# Refining a minibinder against a Chloroflexota HU domain protein

Target sequence: MARIMQAVRDYGPKVKLNPTAQLEQVADWMAMRTGLNKSEIQMVLQETNEAILYFNSQGTPVKLPGVGTFTPSVSREGTFKINFRADAGLKKRINAGDAYSGQMINKNRIGLDNAGYKELWDADHADDPLDV

Starting binder: HKTKDQQLEDTMIKVFKESGATDPDEFRDKVLDYLKNNGMDDLAEFAEKESDDVWSILFYLLLQ

The predicted pose of the binder on its target:
């Protein structure tokens, strides 16, 4: 029998990503909004990684208000990881009203439950029904 | 004999029950950490390739 993961992969809603905005595009956007020099903005953004590494390497989390928090952790095997969690305010704002304006795949399937996925999957896979 | 999809889903159920993750990002991190810490590197690689949308949907289906 098929597993729910397969149905979610085929029928679930997804963001359809645009090409990644590169550092220069971000610096351009910020310069237009602030009137600051683009090259100086770019330099500050490039140096942000050094600040995060400096503090995280000492066991100190870095919180950038309105952006998120970078926190160090270590695996059982001794491998260090820098974890990023987006600020709760950003998460809330992207979900407000009509804030998301990008494209989606399977948008009409938002909120579908296990039974709904089974119905869609089984209709297309009569010989391999979904196990929910 | 289990497929990688079956193994990963079983791991997700186990980690969901044991970890108390509160959002899909935390859940994904905990599943991946579990797999790597238990030497299941092939399955961890398979899981890392899965889209964030699928992780989110599966997490919320487990909450129901």
């Amino acid at each position: 029998m098929a597993r729910i993961m397969q149905a979610v992969r085929d029928y679930g809603p997804k963001v359809k990503l645009n090409p990644t905005a590169q550092l220069e595009q971000v610096a351009d956007w910020m310069a237009m909004r602030t009137g600051l020099n683009k090259s100086e903005i770019q330099m500050v953004l490039q140096e942000t990684n050094e600040a995060i590494l400096y503090f995280n390497s000492q066991g100190t989390p870095v919180k950038l208000p309105g952006v998120g928090t970078f926190t160090p952790s270590v695996s059982r095997e001794g491998t260090f990881k820098i974890n990023f969690r987006a600020d709760a305010g950003l998460k809330k704002r992207i979900n407000a009203g009509d804030a998301y304006s990008g494209q989606m795949i399977n948008k009409n399937r938002i909120g579908l439950d296990n039974a709904g996925y089974k119905e869609l999957w089984d209709a297309d896979h009569a010989d391999d029904p979904l196990d929910v | 004999h289990k497929t990688k999809d079956q193994q990963l889903e079983d791991t997700m159920i186990k980690v969901f029950k044991e970890s108390g993750a509160t959002d899909p990002d935390e859940f994904r991190d905990k599943v991946l950490d579990y797999l790597k810490n238990n030497g299941m590197d092939d399955l961890a690689e398979f899981a890392e390739k899965e889209s964030d949308d699928v992780w989110s949907i599966l997490f919320y289906l487990l909450l129901q």

The target is an HU domain-containing protein from Chloroflexota, possibly just one domain of it, and the binder is a helical miniprotein of 64 residues. The site combines a nonpolar patch on the target (Ile4, Met5, Val8 and Tyr117) with positively charged residues, including Arg3, Arg9, Lys14, Lys81 and Arg85. Binder helices 1 and 4 cover the patch, while helix 2 and the loop before it reach toward Lys81 and Arg85.

Every structure and outcome here is a computational prediction, with no binding measurement behind it. Each design adds mutations to the template, meaning the best design so far.

Design 1. Q6M/N37Q/A44V changes binder Gln6, which lies against target Arg3, and Asn37, which touches target Arg76 and forms a backbone hydrogen bond with it. Binder Ala44 has no steady contact. The prediction is about level, so the template stays. Met6 still rests on Arg3, Gln37 only grazes Arg76, and helix 1 gains contacts with target Met5 and Gln6. Gains and losses may cancel.

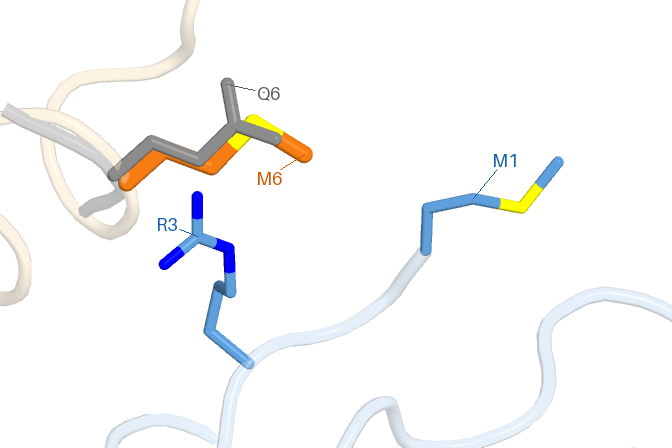
Q6M beside target Met1 and Arg3, with the old side chain in gray, the new one in orange and target residues in blue. Dashes in these pictures mark polar contacts in a single prediction; the text goes by what most predictions agree on, which may be fewer bonds.

Design 2. D53V replaces an aspartate in binder helix 4 that sits against target Lys14 and hydrogen-bonds to the backbone of Val15. The design comes out far behind in the prediction, with no reliable placement on the target. A valine side chain cannot accept that hydrogen bond or complement the lysine's charge, which probably explains the loss.

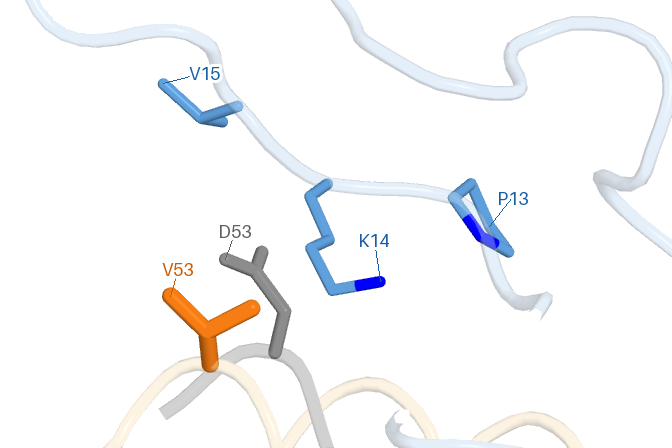
D53V with target Pro13, Lys14 and Val15.

Design 3. D10E/E50R alters binder Asp10 and Glu50, which form salt bridges with target Arg3 and Arg9, respectively. Predicted binding is much weaker, and the complex becomes uncertain. Pointing an arginine at another arginine is the likelier problem, although the longer acid at position 10 could contribute.

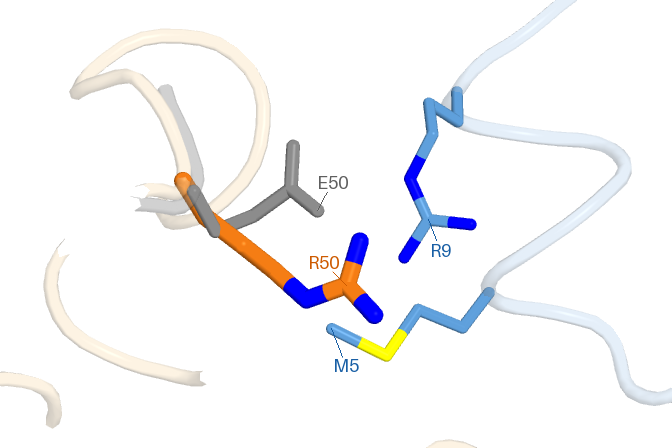
E50R laid onto the template's pose, near target Met5 and Arg9.

Design 4. L58V/L61S shrinks two leucines in binder helix 4. Leu58 touches target Met5 and Val8, while Leu61 touches Ile4, Asp113 and Tyr117. This pair falls well behind in the prediction and yields no convincing complex. The smaller side chains probably leave the nonpolar patch poorly covered, though their effects cannot be separated.

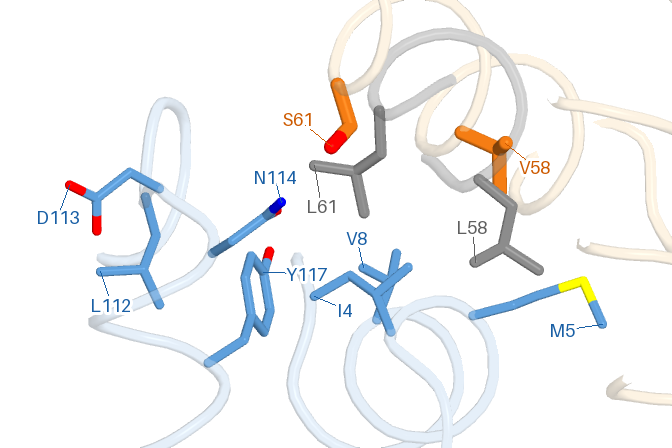
L58V/L61S among target Ile4, Met5, Val8, Leu112, Asp113, Asn114 and Tyr117.

Design 5. S51T/L58W changes binder Ser51, a loop residue that brushes target Lys14, and Leu58, which covers target Met5 and Val8. The design is predicted to bind far more weakly, and its position on the target is unresolved. Tryptophan may be too bulky for the leucine's space, but the threonine cannot be ruled out.

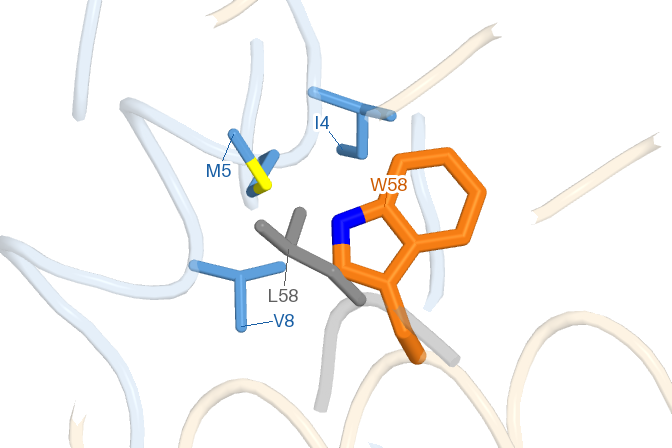
L58W with target Ile4, Met5 and Val8.

Design 6. Q6E/V54N mutates binder Gln6, next to target Arg3, and Val54, which meets target Val8 from helix 4. It comes out ahead in the prediction and becomes the template. Both new residues keep those partners, and binder Asp5 now rests against target Met5. Glutamate may suit the arginine's charge, and asparagine the edge of the nonpolar patch, but neither can take the credit alone.

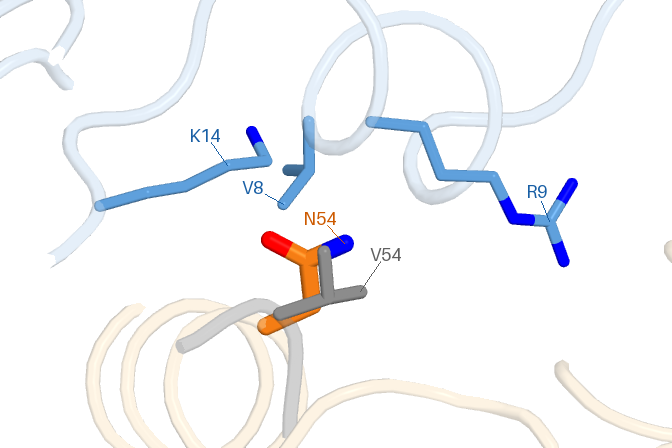
V54N with target Val8, Arg9 and Lys14.

Design 7. D25E lengthens an acid in binder helix 2 that forms a salt bridge with target Lys91 in this template. Predicted binding is essentially unchanged, and the mutation is not kept. Glu25 reaches target Arg85 as well as Lys91, while binder Asp5 loses touch with Met5. An added salt bridge need not improve the whole interface.

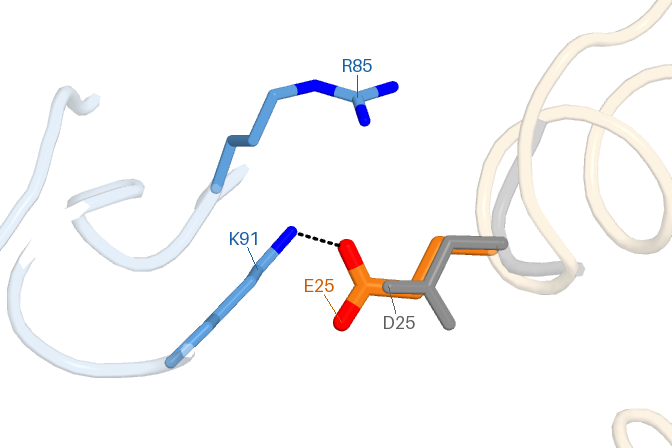
D25E with target Arg85 and Lys91.

Design 8. E9P replaces binder Glu9, which lies against target Arg3 and Ile4 and pairs with the arginine's charge. The prediction puts it far behind, without a trustworthy binding arrangement. Proline removes the charge and tends to disrupt helices, so it may disturb both the salt bridge and helix 1.

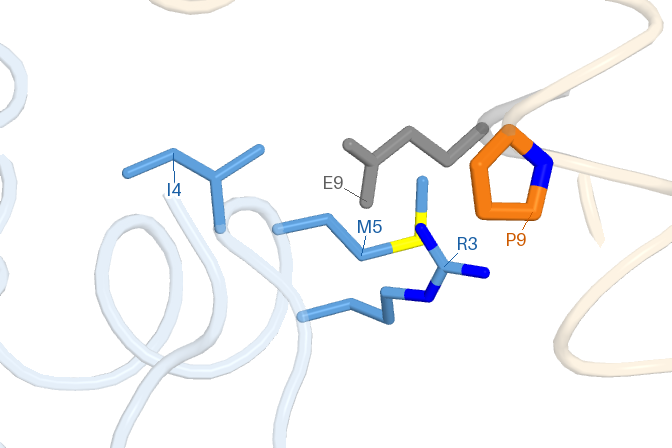
E9P laid onto the template's pose, beside target Arg3, Ile4 and Met5.

Design 9. E9D shortens the same glutamate facing target Arg3 and Ile4, keeping its charge. Again, predicted binding is much weaker and no dependable complex emerges. Charge alone appears insufficient here: the position probably needs glutamate's reach, its greater tendency to form a helix, or both.

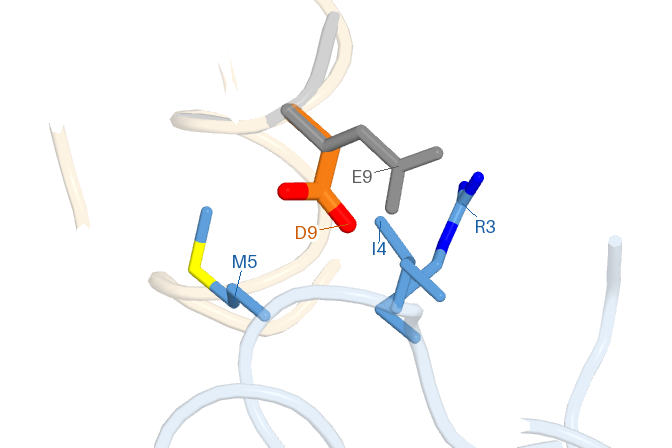
E9D laid onto the template's pose, beside target Arg3, Ile4 and Met5.

Design 10. I57T changes an isoleucine in binder helix 4 that contacts target Val8, Gly12, Pro13 and Tyr117. The design is predicted to bind more tightly and takes over as the template. Thr57 retains only Val8 and Tyr117. A smaller, partly polar residue may fit better beside the target's loop, but the contacts alone do not explain the gain.

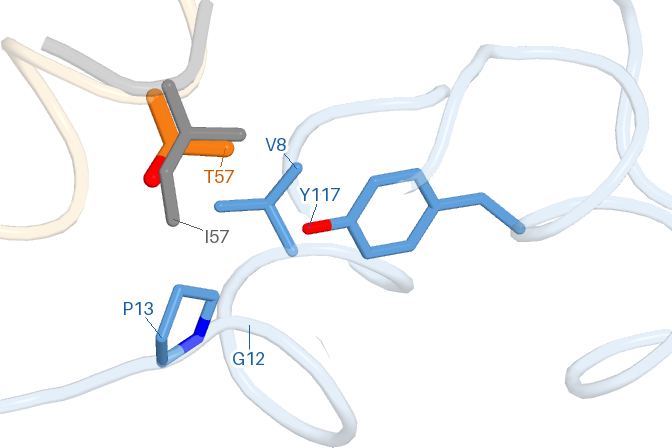
I57T with target Val8, Gly12, Pro13 and Tyr117.

Design 11. D25E/F27W/E50Q changes binder Asp25 and Phe27, neither in steady contact with the target in this template, and Glu50, which lies against target Arg9 in a salt bridge. It lands far behind in the prediction and cannot be placed reliably. Losing the charge at position 50 is a plausible cause, and tryptophan might also strain the binder's fold.

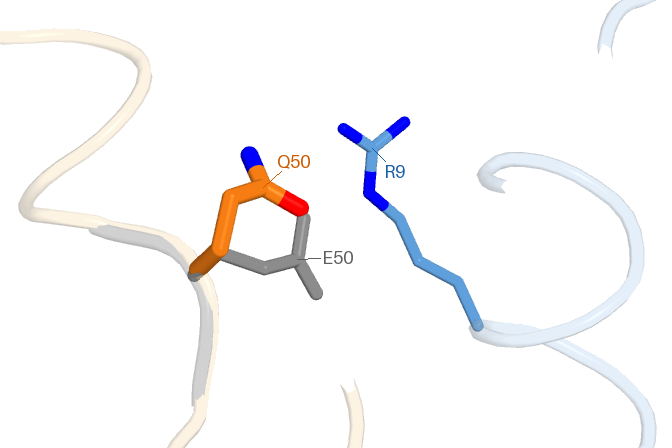
E50Q laid onto the template's pose, next to target Arg9.

Design 12. E50Q alone swaps the binder acid paired with target Arg9 for a neutral amide of similar size. Predicted binding is far weaker, with no well-defined complex. This mutation is therefore enough to cause a loss like the previous one, suggesting that the current template depends on that salt bridge.

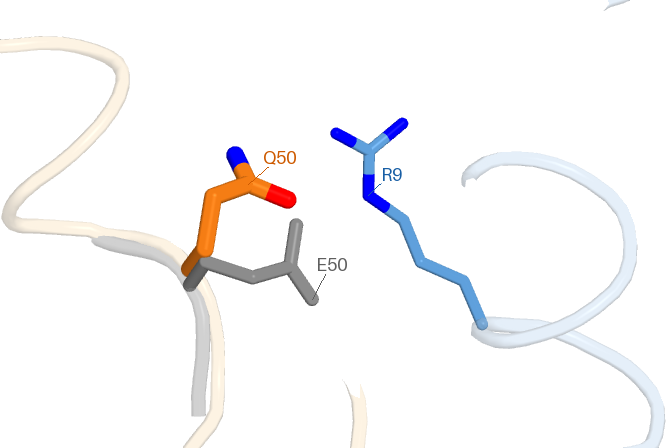
The single mutation E50Q laid onto the template's pose, with target Arg9.

Design 13. E6V replaces the glutamate in binder helix 1 that rests on target Arg3. The design comes out well behind in the prediction. Val6 still touches Arg3, but binder Asp5 loses its contact with target Met5. Since neutral glutamine and methionine are tolerated earlier, valine's short, branched shape may matter alongside the lost charge.

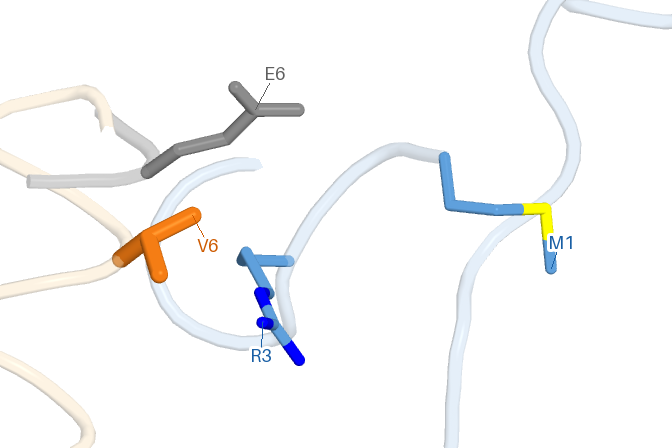
E6V with target Met1 and Arg3.

Design 14. D25E/D52Y mutates aspartates in binder helices 2 and 4, neither of which has a steady target partner. The prediction is roughly a tie, and the template is retained. Glu25 again forms salt bridges with target Arg85 and Lys91 without an evident net benefit, while Tyr52 finds no lasting contact.

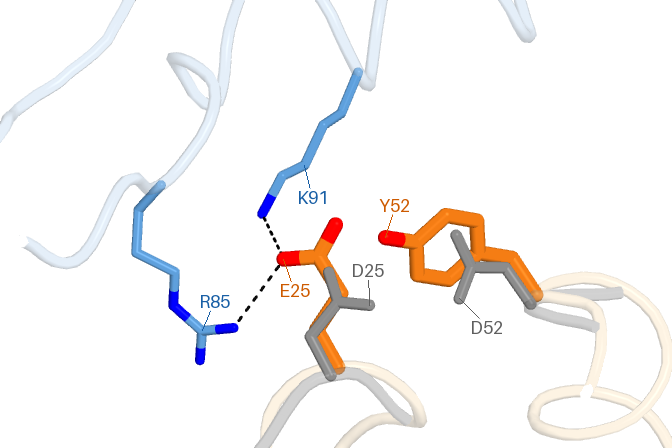
D25E/D52Y with target Arg85 and Lys91.

Design 15. E50Q/L62F changes binder Glu50, the salt bridge partner of target Arg9, and Leu62, a helix 4 residue with no steady contact. The pair comes out ahead in the prediction and is carried forward. Gln50 hydrogen-bonds to Arg9, and Phe62 just brushes target Ile4. Binder Glu9 and Phe46 now press against target Met5, with Glu9 also bonding to its backbone. L62F is the only difference from design 12, so it accounts for the reversal, perhaps by adjusting how the binder's helices settle around Met5.

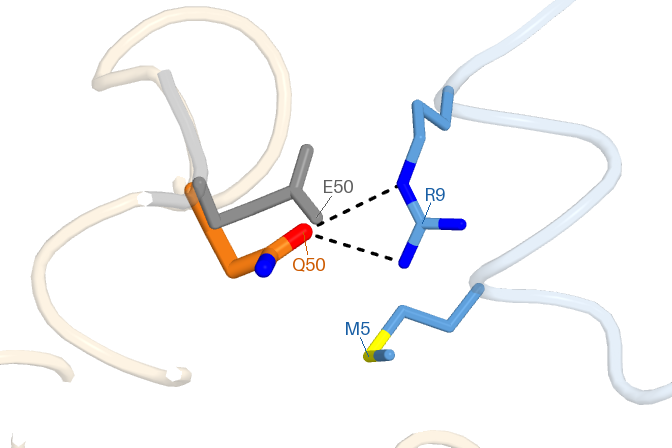
E50Q with target Met5 and Arg9.

Design 16. D25E/D52Y/Y60H alters binder Asp25, Asp52 and Tyr60, none of which consistently touches the target. It is predicted to bind more tightly and becomes the template. Glu25 pairs with target Arg85 and Lys91, and binder Asp33 gains a salt bridge with target Lys81. Tyr52 and His60 make no steady contact. Because D25E/D52Y is neutral in design 14, the gain could reflect His60, the newer template or their combination with that pair.

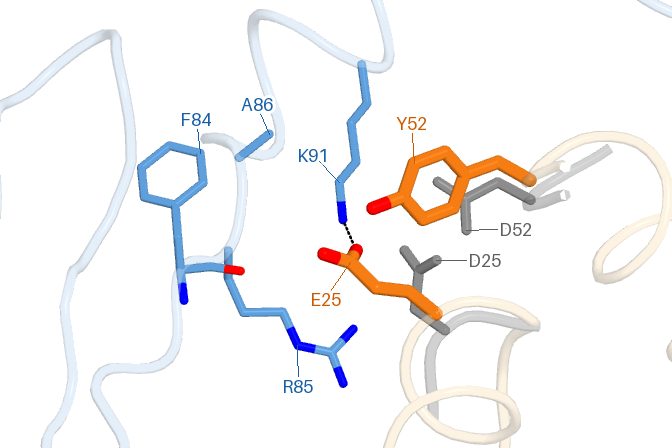
D25E/D52Y with target Phe84, Arg85, Ala86 and Lys91.

Design 17. E6F/D53Y puts aromatic rings in place of binder Glu6, beside target Arg3, and Asp53, which contacts target Lys14 and the Val15 backbone. Predicted binding drops sharply, leaving the binder's placement uncertain. As with D53V, losing the aspartate's hydrogen bond is a likely cause, though Phe6 may add to the damage.

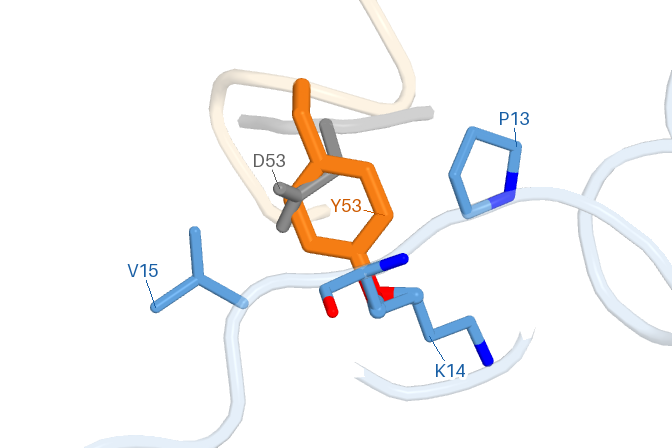
D53Y with target Pro13, Lys14 and Val15.

Design 18. E25D/L58N shortens the binder acid paired with target Arg85 and Lys91 and replaces the leucine covering target Ile4, Met5 and Val8. It comes out far behind in the prediction, with no credible docked arrangement. Earlier templates tolerate Asp25, so suspicion falls mainly on placing polar asparagine against the nonpolar patch.

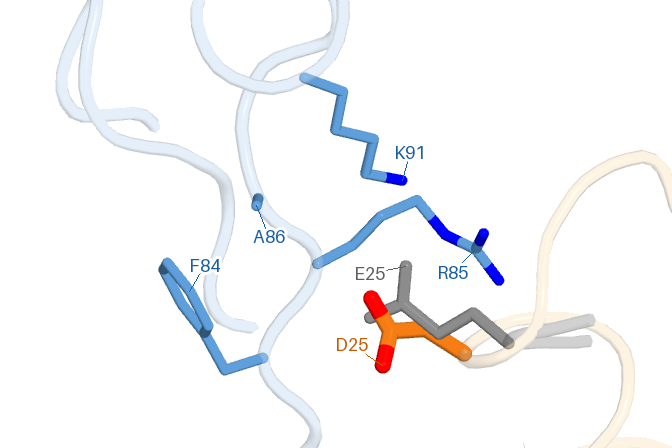
E25D with target Phe84, Arg85, Ala86 and Lys91.

Design 19. N37Q extends a side chain in binder helix 2 that now only skims target Ser75, Arg76 and Glu77. The prediction hardly moves, and the template stands. Gln37 makes the same glancing contacts, suggesting that either amide suits this peripheral position.

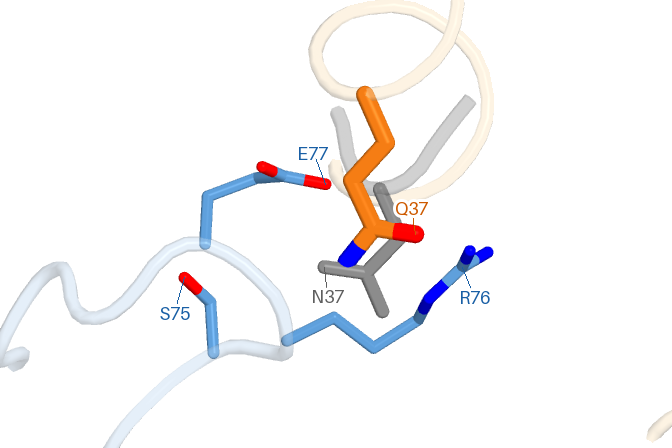
N37Q with target Ser75, Arg76 and Glu77.

The best design overall is design 16, which carries Q6E/D25E/E50Q/D52Y/V54N/I57T/Y60H/L62F. It comes out far ahead of the starting binder in the prediction, and its interface is modelled with confidence.

Final sequence: HKTKDEQLEDTMIKVFKESGATDPEEFRDKVLDYLKNNGMDDLAEFAEKQSYDNWSTLFHLFLQ

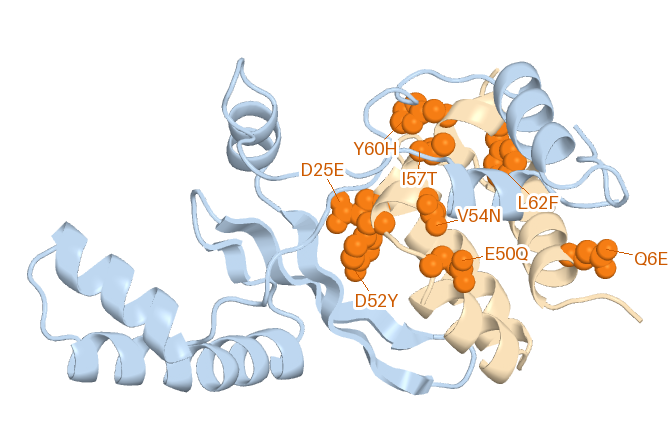
The whole final complex, with the target in pale blue, the binder in pale orange and side chains that differ from the start as orange spheres.

Against this target, the predictions favor a closely fitted nonpolar center. Binder Leu8, Met12 and Phe46 gather around target Met5, while Leu58 and Leu61 together cover target Ile4, Met5, Val8 and Tyr117. Every design that changes these last two leucines falls far behind, though always with more than one mutation. Nearby, small polar side chains such as binder Asn54 and Thr57 can sit against target Val8, with Asn54 also hydrogen-bonding to target Lys14.

Around that center, the predictions favor well-placed acids. The clearest are binder Glu9, which engages target Arg3 and the Ile4 and Met5 backbone, and binder Asp53, which holds the target's Val15 backbone. Binder Glu6 and Asp10 also face Arg3, and Asp5 pairs with target Arg9. Binder Asp23, Glu25 and Asp33 meet the target's Lys81, Arg85 and Lys91 cluster, although an extra salt bridge there brings no predicted gain by itself.

The changes to avoid, according to the predictions, are shortening Glu9 or replacing it with proline, giving up Asp53, putting valine at position 6, and probably aiming a positive charge at target Arg9. Binder position 50 depends on context: of the designs with glutamine there, only those that also carry Phe62 hold up.